Designing an antibody Fv against a Spaetzle domain-containing protein

The target was a Spaetzle domain-containing protein from Microgastrinae, or possibly one domain of it.

Target sequence: MGFNNFRSSNERHIRFTPESDKIIFPTEKPSEPEINYTPELAPGCYNSTFCEYVPNYPKEYVKHTIKNMEDLKYLSFVDESPEISQRIDLPEDDSLCTVDSTVIFPKSARNKQNEWLFIINENSFLQGVRIERCVAENTSCKLIEGFAEGYMTSCRQKFIYRQLAAITTNGTVGPDWFSFPSSCCCHVKFNGNPLQRIASARMSINNNNNN

Starting Fv, numbered sequentially along each chain: VH: DVQLQESGPSLVKPSQTLSLTCSVTGDSITRGYWSWIRKFPGNRLEYMGYVSSRGNTYYNPSLKSRISITRDTSKNQYYLDLNSVTTEDTATYYCANHPLDYWGQGTLVTVSA VL: DIVLTQSPATLSVTPGNSVSLSCRASQSVRRLLHWYQQKSHESPRLLIKYAKTLESGIPSRFSGSGSGTDFTLSINSVETEDFGMYFCQQEPEDPLTFGGGTKLEIK

Predicted structure:
């Protein structure tokens, strides 16, 4: 139950064309479907480190695996929601960068090796991660008018690694470290090079000498 | 920019197979998920299914074994086949990517004798 | 299947006024709810993803709120180009399902 026809499709009108890992002949006994433990990259999260919707998510395998995860039970934790925290998500003062904070429940995420793995997230074992995203990454920070000449500001997305229970590519379950947007911070960079200003003044002086 | 365009017959007789083509430009159908959705008279939308980046398919159980979604990566096209149609299959059919942010213009298919 | 119930079925409004459209899910979809606009003779257009995030190019007079089972799409100061159908759609459970729609029409 819950098997939503997540099987390999055949190419159009192909009865004998090899699929990636299976060839089905009319006289051969069908093998049991093989679970693909590698998440498919979803376009809705193409530029993200995680996906909350993964079409080939192996729901029934995950439910079965959860029953045998007593030594990983400590990972079943949901971060505090900004809305549940009442006025904690309201800054005492004005923020330099506009942010969007929420709790997400990833079904796949990118680990330290840049591999995408399935994350255990079903009703009996939830792993909720509070994230914070820049609304407008790489734009100038708010409220900083009259900052010293030659300085530039930008809002930059920071990431942290979070340990979550995941399914490895061979189907075993275990902890791994996954990247999540953690905060949006204002960065200040000196862009006015004193040597460049001196060089520009020298070129100005050189042009005047031609006068 | 991604663009999707449905093509196929506008009239299909009952018990026949409805066959539609979605032509995709601006992106490869080997990236992402490619869906079929239909809108019935009365404005009810039904998600029919998708083909994934690896060629895996998902079909709405309401359509059972009547539906087939296939693709031709060399033509950058994917297809809907709906078998044994009845007048209740009269609808406007849309192709779309996932997460359903690019849709085709839609094609009205009428099932009548 | 998750049933999405939209209300009202029809909403008549004078341009310049603000409106709110409701979508209620039969079970929690957390924040994985999306809103679409469909004008006459056009295909649906994504307005808001994940309950409250505006899609690129959508005017700021549109906003979304809610989580769990109760969701609201708000349009501040309705403009003439906003009339049409609005649908909500849930993501976490296959099959993906849509609400029955709300028709926004000129009063």
């Amino acid at each position: 139950m819950g098997f939503n026809n997540f099987r390999s499709s055949n190419e159009r009108h192909i009865r004998f064309t090899p699929e990636s890992d299976k060839i089905i002949f009319p006289t051969e006994k069908p093998s049991e479907p093989e679970i693909n433990y590698t998440p498919e990259l979803a376009p809705g999260c193409y530029n993200s480190t995680f996906c909350e919707y993964v079409p080939n998510y192996p729901k029934e395998y995950v439910k079965h695996t959860i029953k045998n995860m007593e030594d990983l039970k400590y990972l079943s934790f949901v971060d505090e929601s900004p809305e549940i925290s009442q006025r904690i998500d309201l800054p005492e003062d004005d923020s330099l960068c506009t942010v969007d904070s929420t709790v997400i429940f990833p079904k796949s995420a990118r680990n330290k090796q840049n591999e995408w793995l399935f994350i255990i997230n079903e009703n009996s074992f939830l792993q909720g991660v509070r994230i914070e995203r820049c609304v407008a990454e790489n734009t100038s920070c708010k409220l900083i008018e009259g900052f010293a000449e030659g300085y530039m500001t930008s809002c930059r997305q920071k990431f942290i690694y979070r340990q979550l229970a995941a399914i490895t590519t061979n189907g075993t379950v275990g902890p791994d470290w996954f990247s999540f947007p953690s905060s949006c911070c204002c960065h200040v960079k000196f862009n006015g090079n004193p040597l460049q200003r001196i060089a520009s003044a020298r070129m100005s002086i050189n042009n005047n000498n031609n006068n | 920019d991604v663009q999707l365009q449905e093509s196929g017959p506008s009239l299909v007789k009952p018990s026949q197979t409805l066959s539609l083509t979605c032509s995709v430009t601006g992106d490869s159908i080997t990236r992402g998920y490619w869906s079929w959705i239909r809108k019935f008279p009365g404005n009810r939308l039904e998600y029919m299914g998708y083909v994934s980046s690896r060629g895996n398919t998902y079909y709405n159980p309401s359509l059972k074994s009547r539906i087939s979604i296939t693709r031709d990566t060399s033509k950058n096209q994917y297809y809907l086949d709906l078998n044994s149609v009845t007048t209740e299959d009269t609808a406007t059919y849309y192709c779309a990517n996932h997460p359903l942010d690019y849709w085709g213009q839609g094609t009205l298919v009428t099932v009548s004798a | 299947d998750i049933v999405l119930t939209q209300s009202p079925a029809t909403l008549s409004v004078t341009p310049g006024n603000s409106v709110s459209l409701s979508c209620r899910a039969s079970q929690s979809v957390r924040r994985l709810l999306h809103w679409y606009q469909q004008k006459s003779h056009e295909s649906p257009r994504l307005l808001i993803k994940y309950a409250k995030t505006l899609e690129s190019g959508i005017p700021s007079r549109f906003s979304g709120s809610g989580s769990g089972t109760d969701f609201t799409l708000s349009i501040n100061s309705v403009e003439t180009e906003d009339f049409g159908m609005y649908f909500c759609q849930q993501e976490p459970e296959d099959p993906l399902t849509f609400g029955g729609g709300t028709k926004l029409e000129i009063k």

All structures and binding effects here are model predictions, and experiments might show something different.

Step 1. Heavy-chain asparagine 56 to leucine, with light-chain leucine 96 to serine, was compared with the starting design, the first baseline. Its predicted binding was worse. The pair removed a polar amide from CDR-H2 and a hydrophobic side chain from CDR-L3. Neither design could be placed reliably on the target, so no contact explained the result.

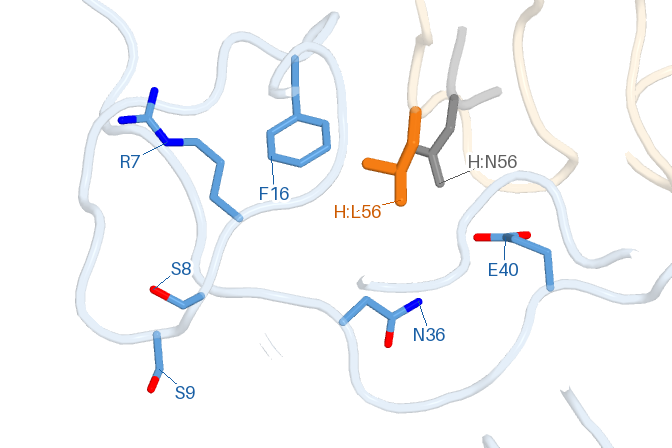
Heavy-chain asparagine 56 to leucine is shown with the old side chain gray, the new one orange, and target residues including Asn36 and Glu40 blue. Dashes in these pictures mark polar contacts in a single prediction; the discussion ignores those that don't recur across predictions.

Step 2. Heavy-chain tyrosine 50 to tryptophan, with heavy-chain proline 99 to arginine, was predicted to disfavor binding. These substitutions enlarged a ring in CDR-H2 and put a flexible, positive residue in place of a rigid one in CDR-H3. The binding position remained uncertain, and their effects could not be separated.

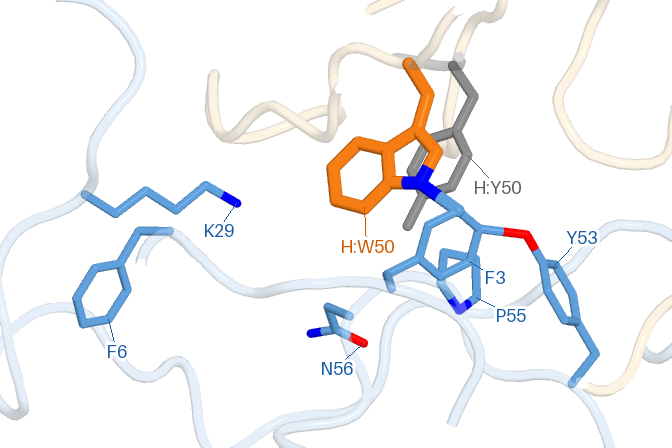
Heavy-chain tyrosine 50 to tryptophan is shown with target Tyr53, Pro55 and Asn56.

Step 3. Light-chain arginine 31 to histidine underperformed the baseline in modelled binding. Histidine gave this CDR-L1 position a shorter, mostly neutral side chain. The lost charge or reach may have mattered, but there was no dependable complex in which to check.

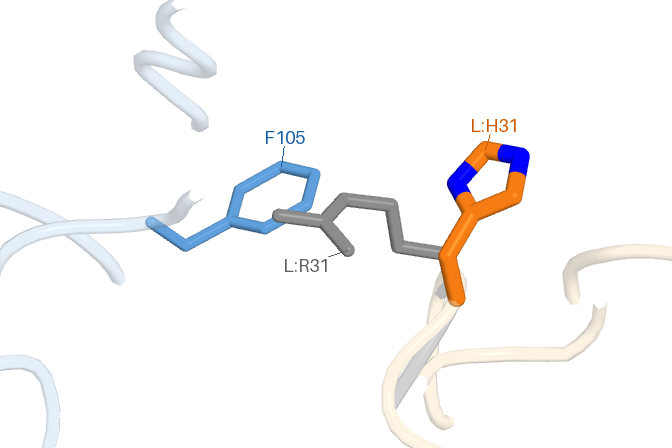
Light-chain arginine 31 to histidine is shown with target Phe105, the old binder overlaid on the new pose.

Step 4. Heavy-chain serine 52 to isoleucine was assessed next, and its computed binding was worse. A small hydroxyl side chain in CDR-H2 became a branched hydrocarbon unable to form hydrogen bonds. Again, neither model offered trustworthy contacts.

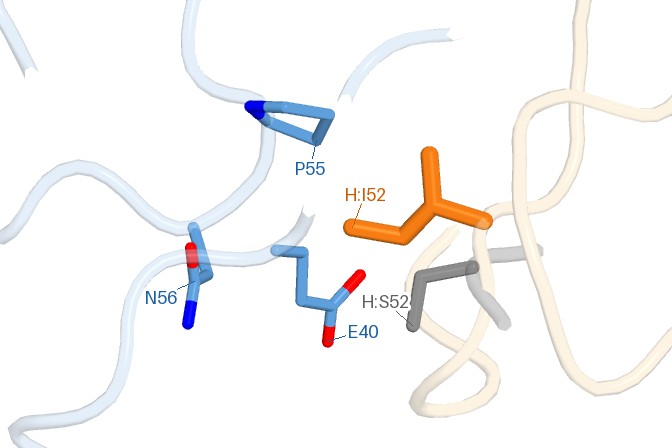
Heavy-chain serine 52 to isoleucine is shown with target Glu40, Pro55 and Asn56.

Step 5. Heavy-chain glycine 32 to serine, with heavy-chain arginine 54 to leucine, was expected to weaken binding. The first reduced backbone freedom in CDR-H1, and the second removed a charged hydrogen-bond donor from CDR-H2. With the docking still unresolved, the cause stayed open.

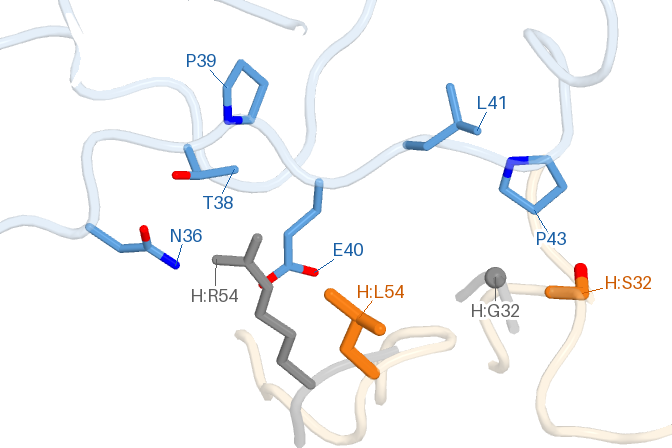
Heavy-chain glycine 32 to serine and arginine 54 to leucine are shown with target Thr38, Pro39, Glu40 and Pro43.

Step 6. Heavy-chain serine 52 to lysine fell short of the baseline in predicted binding, and it too lacked a reliable pose. Both a hydrophobic and a positive replacement had now lost to serine, suggesting that this position preferred a small side chain or a hydroxyl. The starting design remained the baseline.

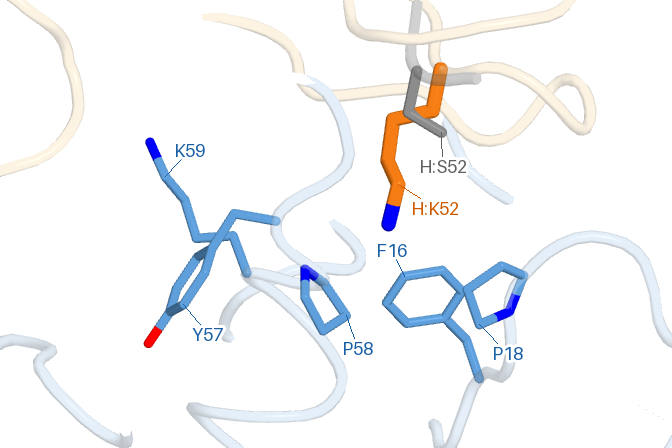
Heavy-chain serine 52 to lysine is shown with target Tyr57, Pro58 and Lys59, the old binder overlaid on the new pose.

Step 7. Light-chain proline 92 to aspartate was compared with the baseline, and its predicted binding was better. The Fv now had a credible position on the target, with Asp92 in CDR-L3 just grazing target Lys107. A negative charge near that lysine may have helped, as may freeing the backbone from the proline ring, though so light a contact was only a partial explanation. This variant became the baseline.

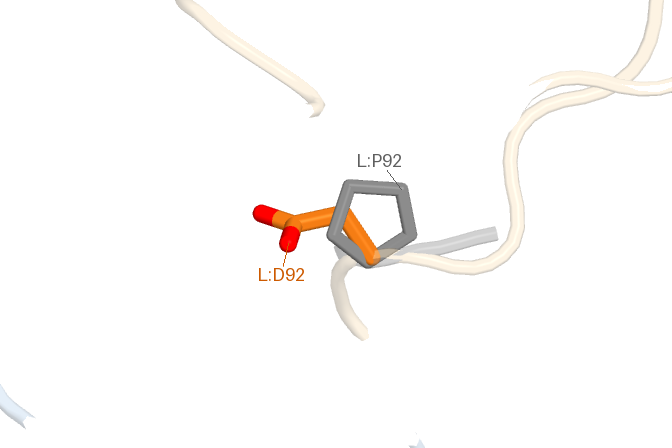
Light-chain proline 92 to aspartate is shown with no target residue close enough to be drawn.

Step 8. Heavy-chain glycine 55 to leucine, with heavy-chain asparagine 56 to tryptophan, was computed to disfavor binding. In the baseline, Gly55 had no consistent target contact, while its CDR-H2 neighbor Asn56 hydrogen-bonded to target Glu40. The variant could no longer be placed with confidence. Bulky residues may have distorted the loop or displaced an amide well suited to the carboxylate. Step 1 fitted a preference for asparagine here, but neither step changed it alone.

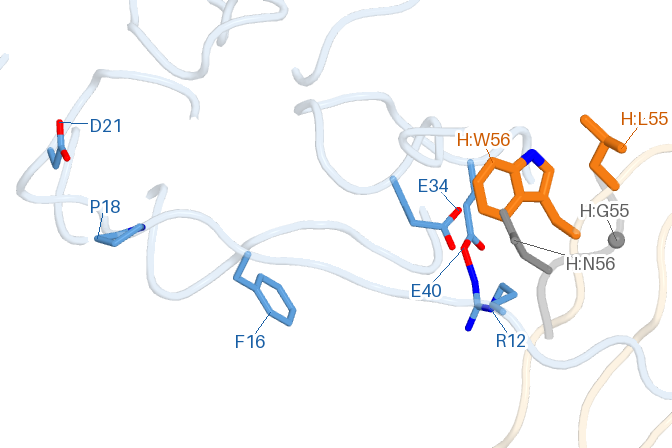
Heavy-chain glycine 55 to leucine and asparagine 56 to tryptophan are shown with target Phe16, Glu34 and Glu40.

Step 9. Heavy-chain glycine 32 to serine, this time alone, underperformed the baseline in predicted binding. Glycine had made no lasting contact, whereas serine brushed target Pro43, and the pose moved. Heavy-chain Tyr33 gained a hydrogen bond to target Glu40, and light-chain Arg30 gained one to the backbone of target Glu52. However, heavy-chain Ser52 lost its hydrogen bond to Glu40, and heavy-chain Arg54 lost those to the backbone of target Thr38 and Pro39. The losses apparently outweighed the gains, so glycine may have mattered through loop shape.

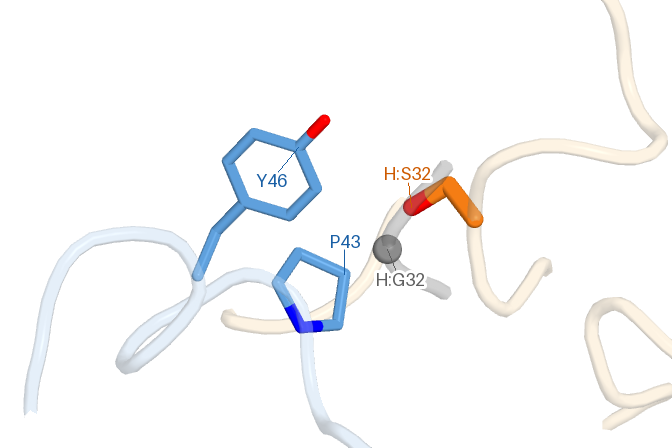
Heavy-chain glycine 32 to serine is shown with target Pro43 and Tyr46.

Step 10. Heavy-chain histidine 98 to isoleucine was weighed against the baseline, and its modelled binding was better. Histidine, in CDR-H3, had rested against target Pro43. After a shift in pose, isoleucine lay in only light contact with target Pro43 and Tyr53. A nonpolar residue plausibly suited these rings, but the contacts alone did not account for the gain. The substitution was carried forward.

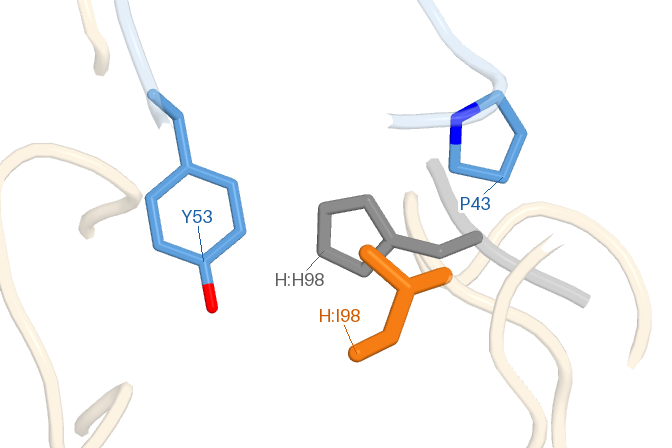
Heavy-chain histidine 98 to isoleucine is shown with target Pro43 and Tyr53.

Step 11. Heavy-chain tyrosine 58 to asparagine was predicted to work against binding. This CDR-H2 tyrosine had only skimmed target Asn56. The smaller replacement kept no regular contact, and the pose changed. So faint a contact explained little, and the ring may instead have supported nearby binder residues.

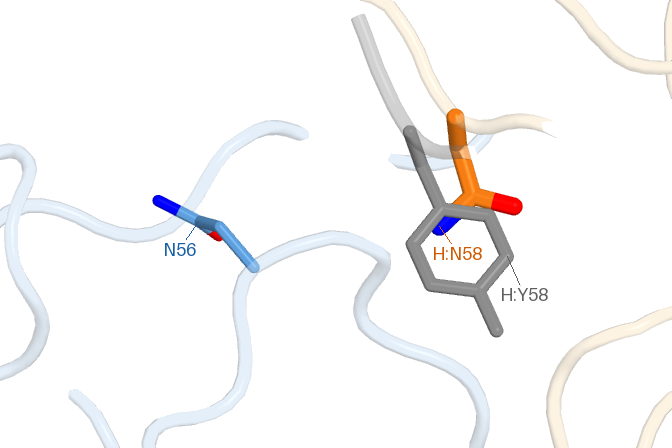
Heavy-chain tyrosine 58 to asparagine is shown with target Asn56.

Step 12. Heavy-chain tyrosine 58 to phenylalanine, with light-chain arginine 30 to tyrosine, outperformed the baseline in computed binding. Phe58 also lost the touch on target Asn56, but it kept an aromatic ring. In CDR-L1, Arg30 had lain against target Phe105 with its positive charge close to target Lys107. Tyr30 retained the Phe105 contact, added packing against target Leu126, and removed that clash of charges. As the pose adjusted, light-chain Asp92 formed a salt bridge with Lys107, while light-chain Arg31 lost its packing against target Thr102. Relieved repulsion and broader hydrophobic contact offered a plausible explanation, although neither substitution was tested alone. Both entered the baseline.

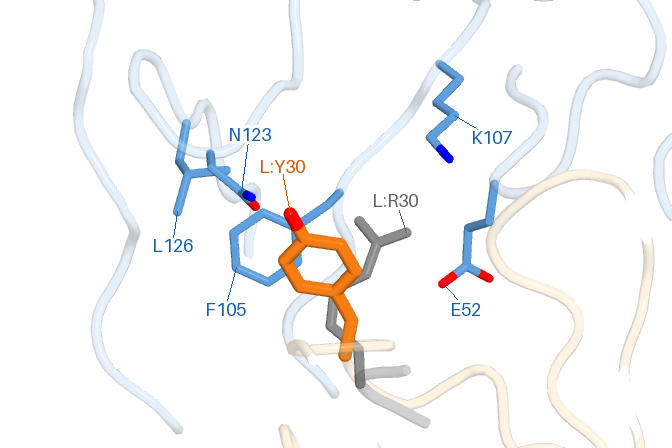
Light-chain arginine 30 to tyrosine is shown with target Phe105, Lys107 and Leu126.

Step 13. Light-chain arginine 31 to lysine, with light-chain tyrosine 50 to phenylalanine, was evaluated, and its predicted binding was far worse. Arg31 had formed a salt bridge with target Glu52 and packed against Ile104 on a target strand, despite lying near the positive target Arg133. Tyr50, in CDR-L2, had made marginal contact with Glu52. The variant had no reliable pose. Lysine kept the charge but lacked arginine's broad, flat guanidinium group, which may have been needed here, in keeping with step 3. The missing tyrosine hydroxyl could also have contributed. Both substitutions were chemically conservative, yet together they were costly.

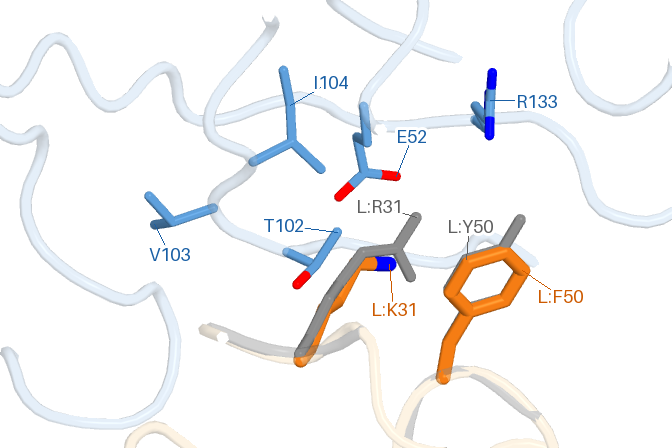
Light-chain arginine 31 to lysine and tyrosine 50 to phenylalanine are shown with target Glu52, Ile104 and Arg133, the variant overlaid on the earlier pose.

Step 14. Heavy-chain serine 53 to tyrosine, with light-chain glutamate 91 to glutamine, was predicted to favor binding. In CDR-H2, serine had scarcely reached target Leu41, whereas tyrosine packed against it and hydrogen-bonded to its backbone. In CDR-L3, glutamine lay against target Tyr53 as glutamate had, but without a charge that may have been costly to bury. The pose shifted, and the backbone of light-chain Asp92 lost a hydrogen bond to target Lys107. The pair was kept, though the gain could not be assigned to either member.

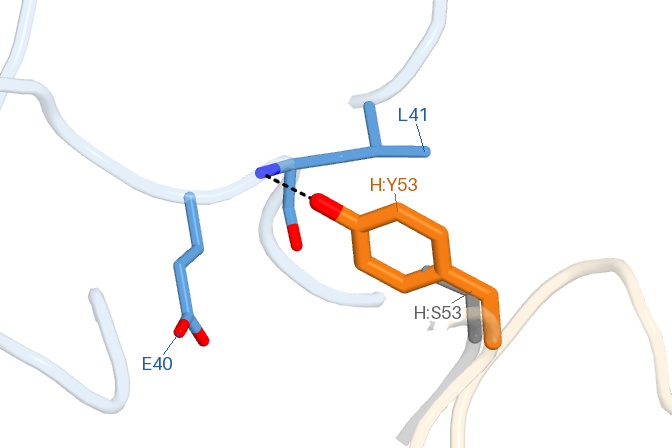
Heavy-chain serine 53 to tyrosine is shown with target Glu40 and Leu41, the old binder overlaid on the new pose.

The step 14 variant was the best overall, with a confidently modelled interface and far better predicted binding than the start. It carried heavy-chain Tyr53, Phe58 and Ile98, and light-chain Tyr30, Gln91 and Asp92.

Final Fv: VH: DVQLQESGPSLVKPSQTLSLTCSVTGDSITRGYWSWIRKFPGNRLEYMGYVSYRGNTFYNPSLKSRISITRDTSKNQYYLDLNSVTTEDTATYYCANIPLDYWGQGTLVTVSA VL: DIVLTQSPATLSVTPGNSVSLSCRASQSVYRLLHWYQQKSHESPRLLIKYAKTLESGIPSRFSGSGSGTDFTLSINSVETEDFGMYFCQQQDEDPLTFGGGTKLEIK

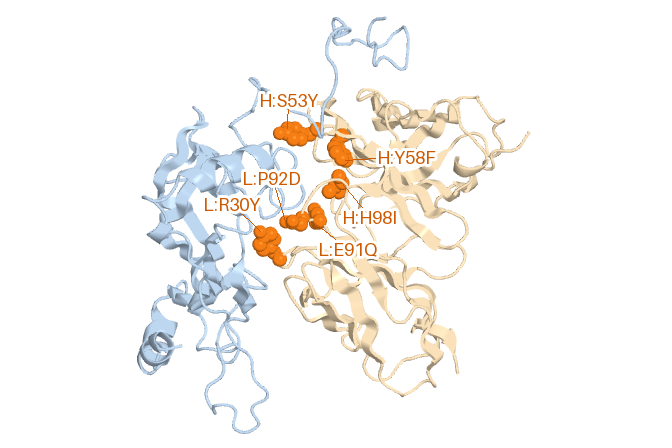
The final complex is shown with the target pale blue, the binder pale orange, and side chains that differ from the start as orange spheres.

On the heavy chain, the predictions favored aromatic and hydrogen-bonding side chains along the target loop from Glu40 to Pro43. Heavy-chain Tyr33 and Asn56 hydrogen-bonded to Glu40, heavy-chain Tyr33 and Tyr53 engaged both the backbone and the surface of Leu41, and nonpolar Ile98 covered Pro43. Heavy-chain Tyr33 also packed against target Ala42 and Pro43, and joined heavy-chain Tyr50 against target Pro55.

On the light chain, the predictions favored close packing flanked by complementary charges. Light-chain Gln91, Asp94 and Leu96 surrounded target Tyr53, with Asp94 adding a hydrogen bond, and a neutral ring at light-chain position 30 covered target Phe105 and Leu126. Light-chain Arg31 paired with target Glu52, against which light-chain Leu32 also packed. The acidic light-chain Asp92 and Glu93 formed salt bridges with target Lys107 and the helical Lys59, respectively.

The predictions argued against larger residues at heavy-chain positions 32 and 52, and against asparagine in place of the ring at heavy-chain position 58. With less certainty, because the substitutions were mostly paired, they also discouraged hydrophobic bulk at heavy-chain positions 55 and 56, a positive charge beside target Lys107, and replacing the light-chain arginine that met target Glu52.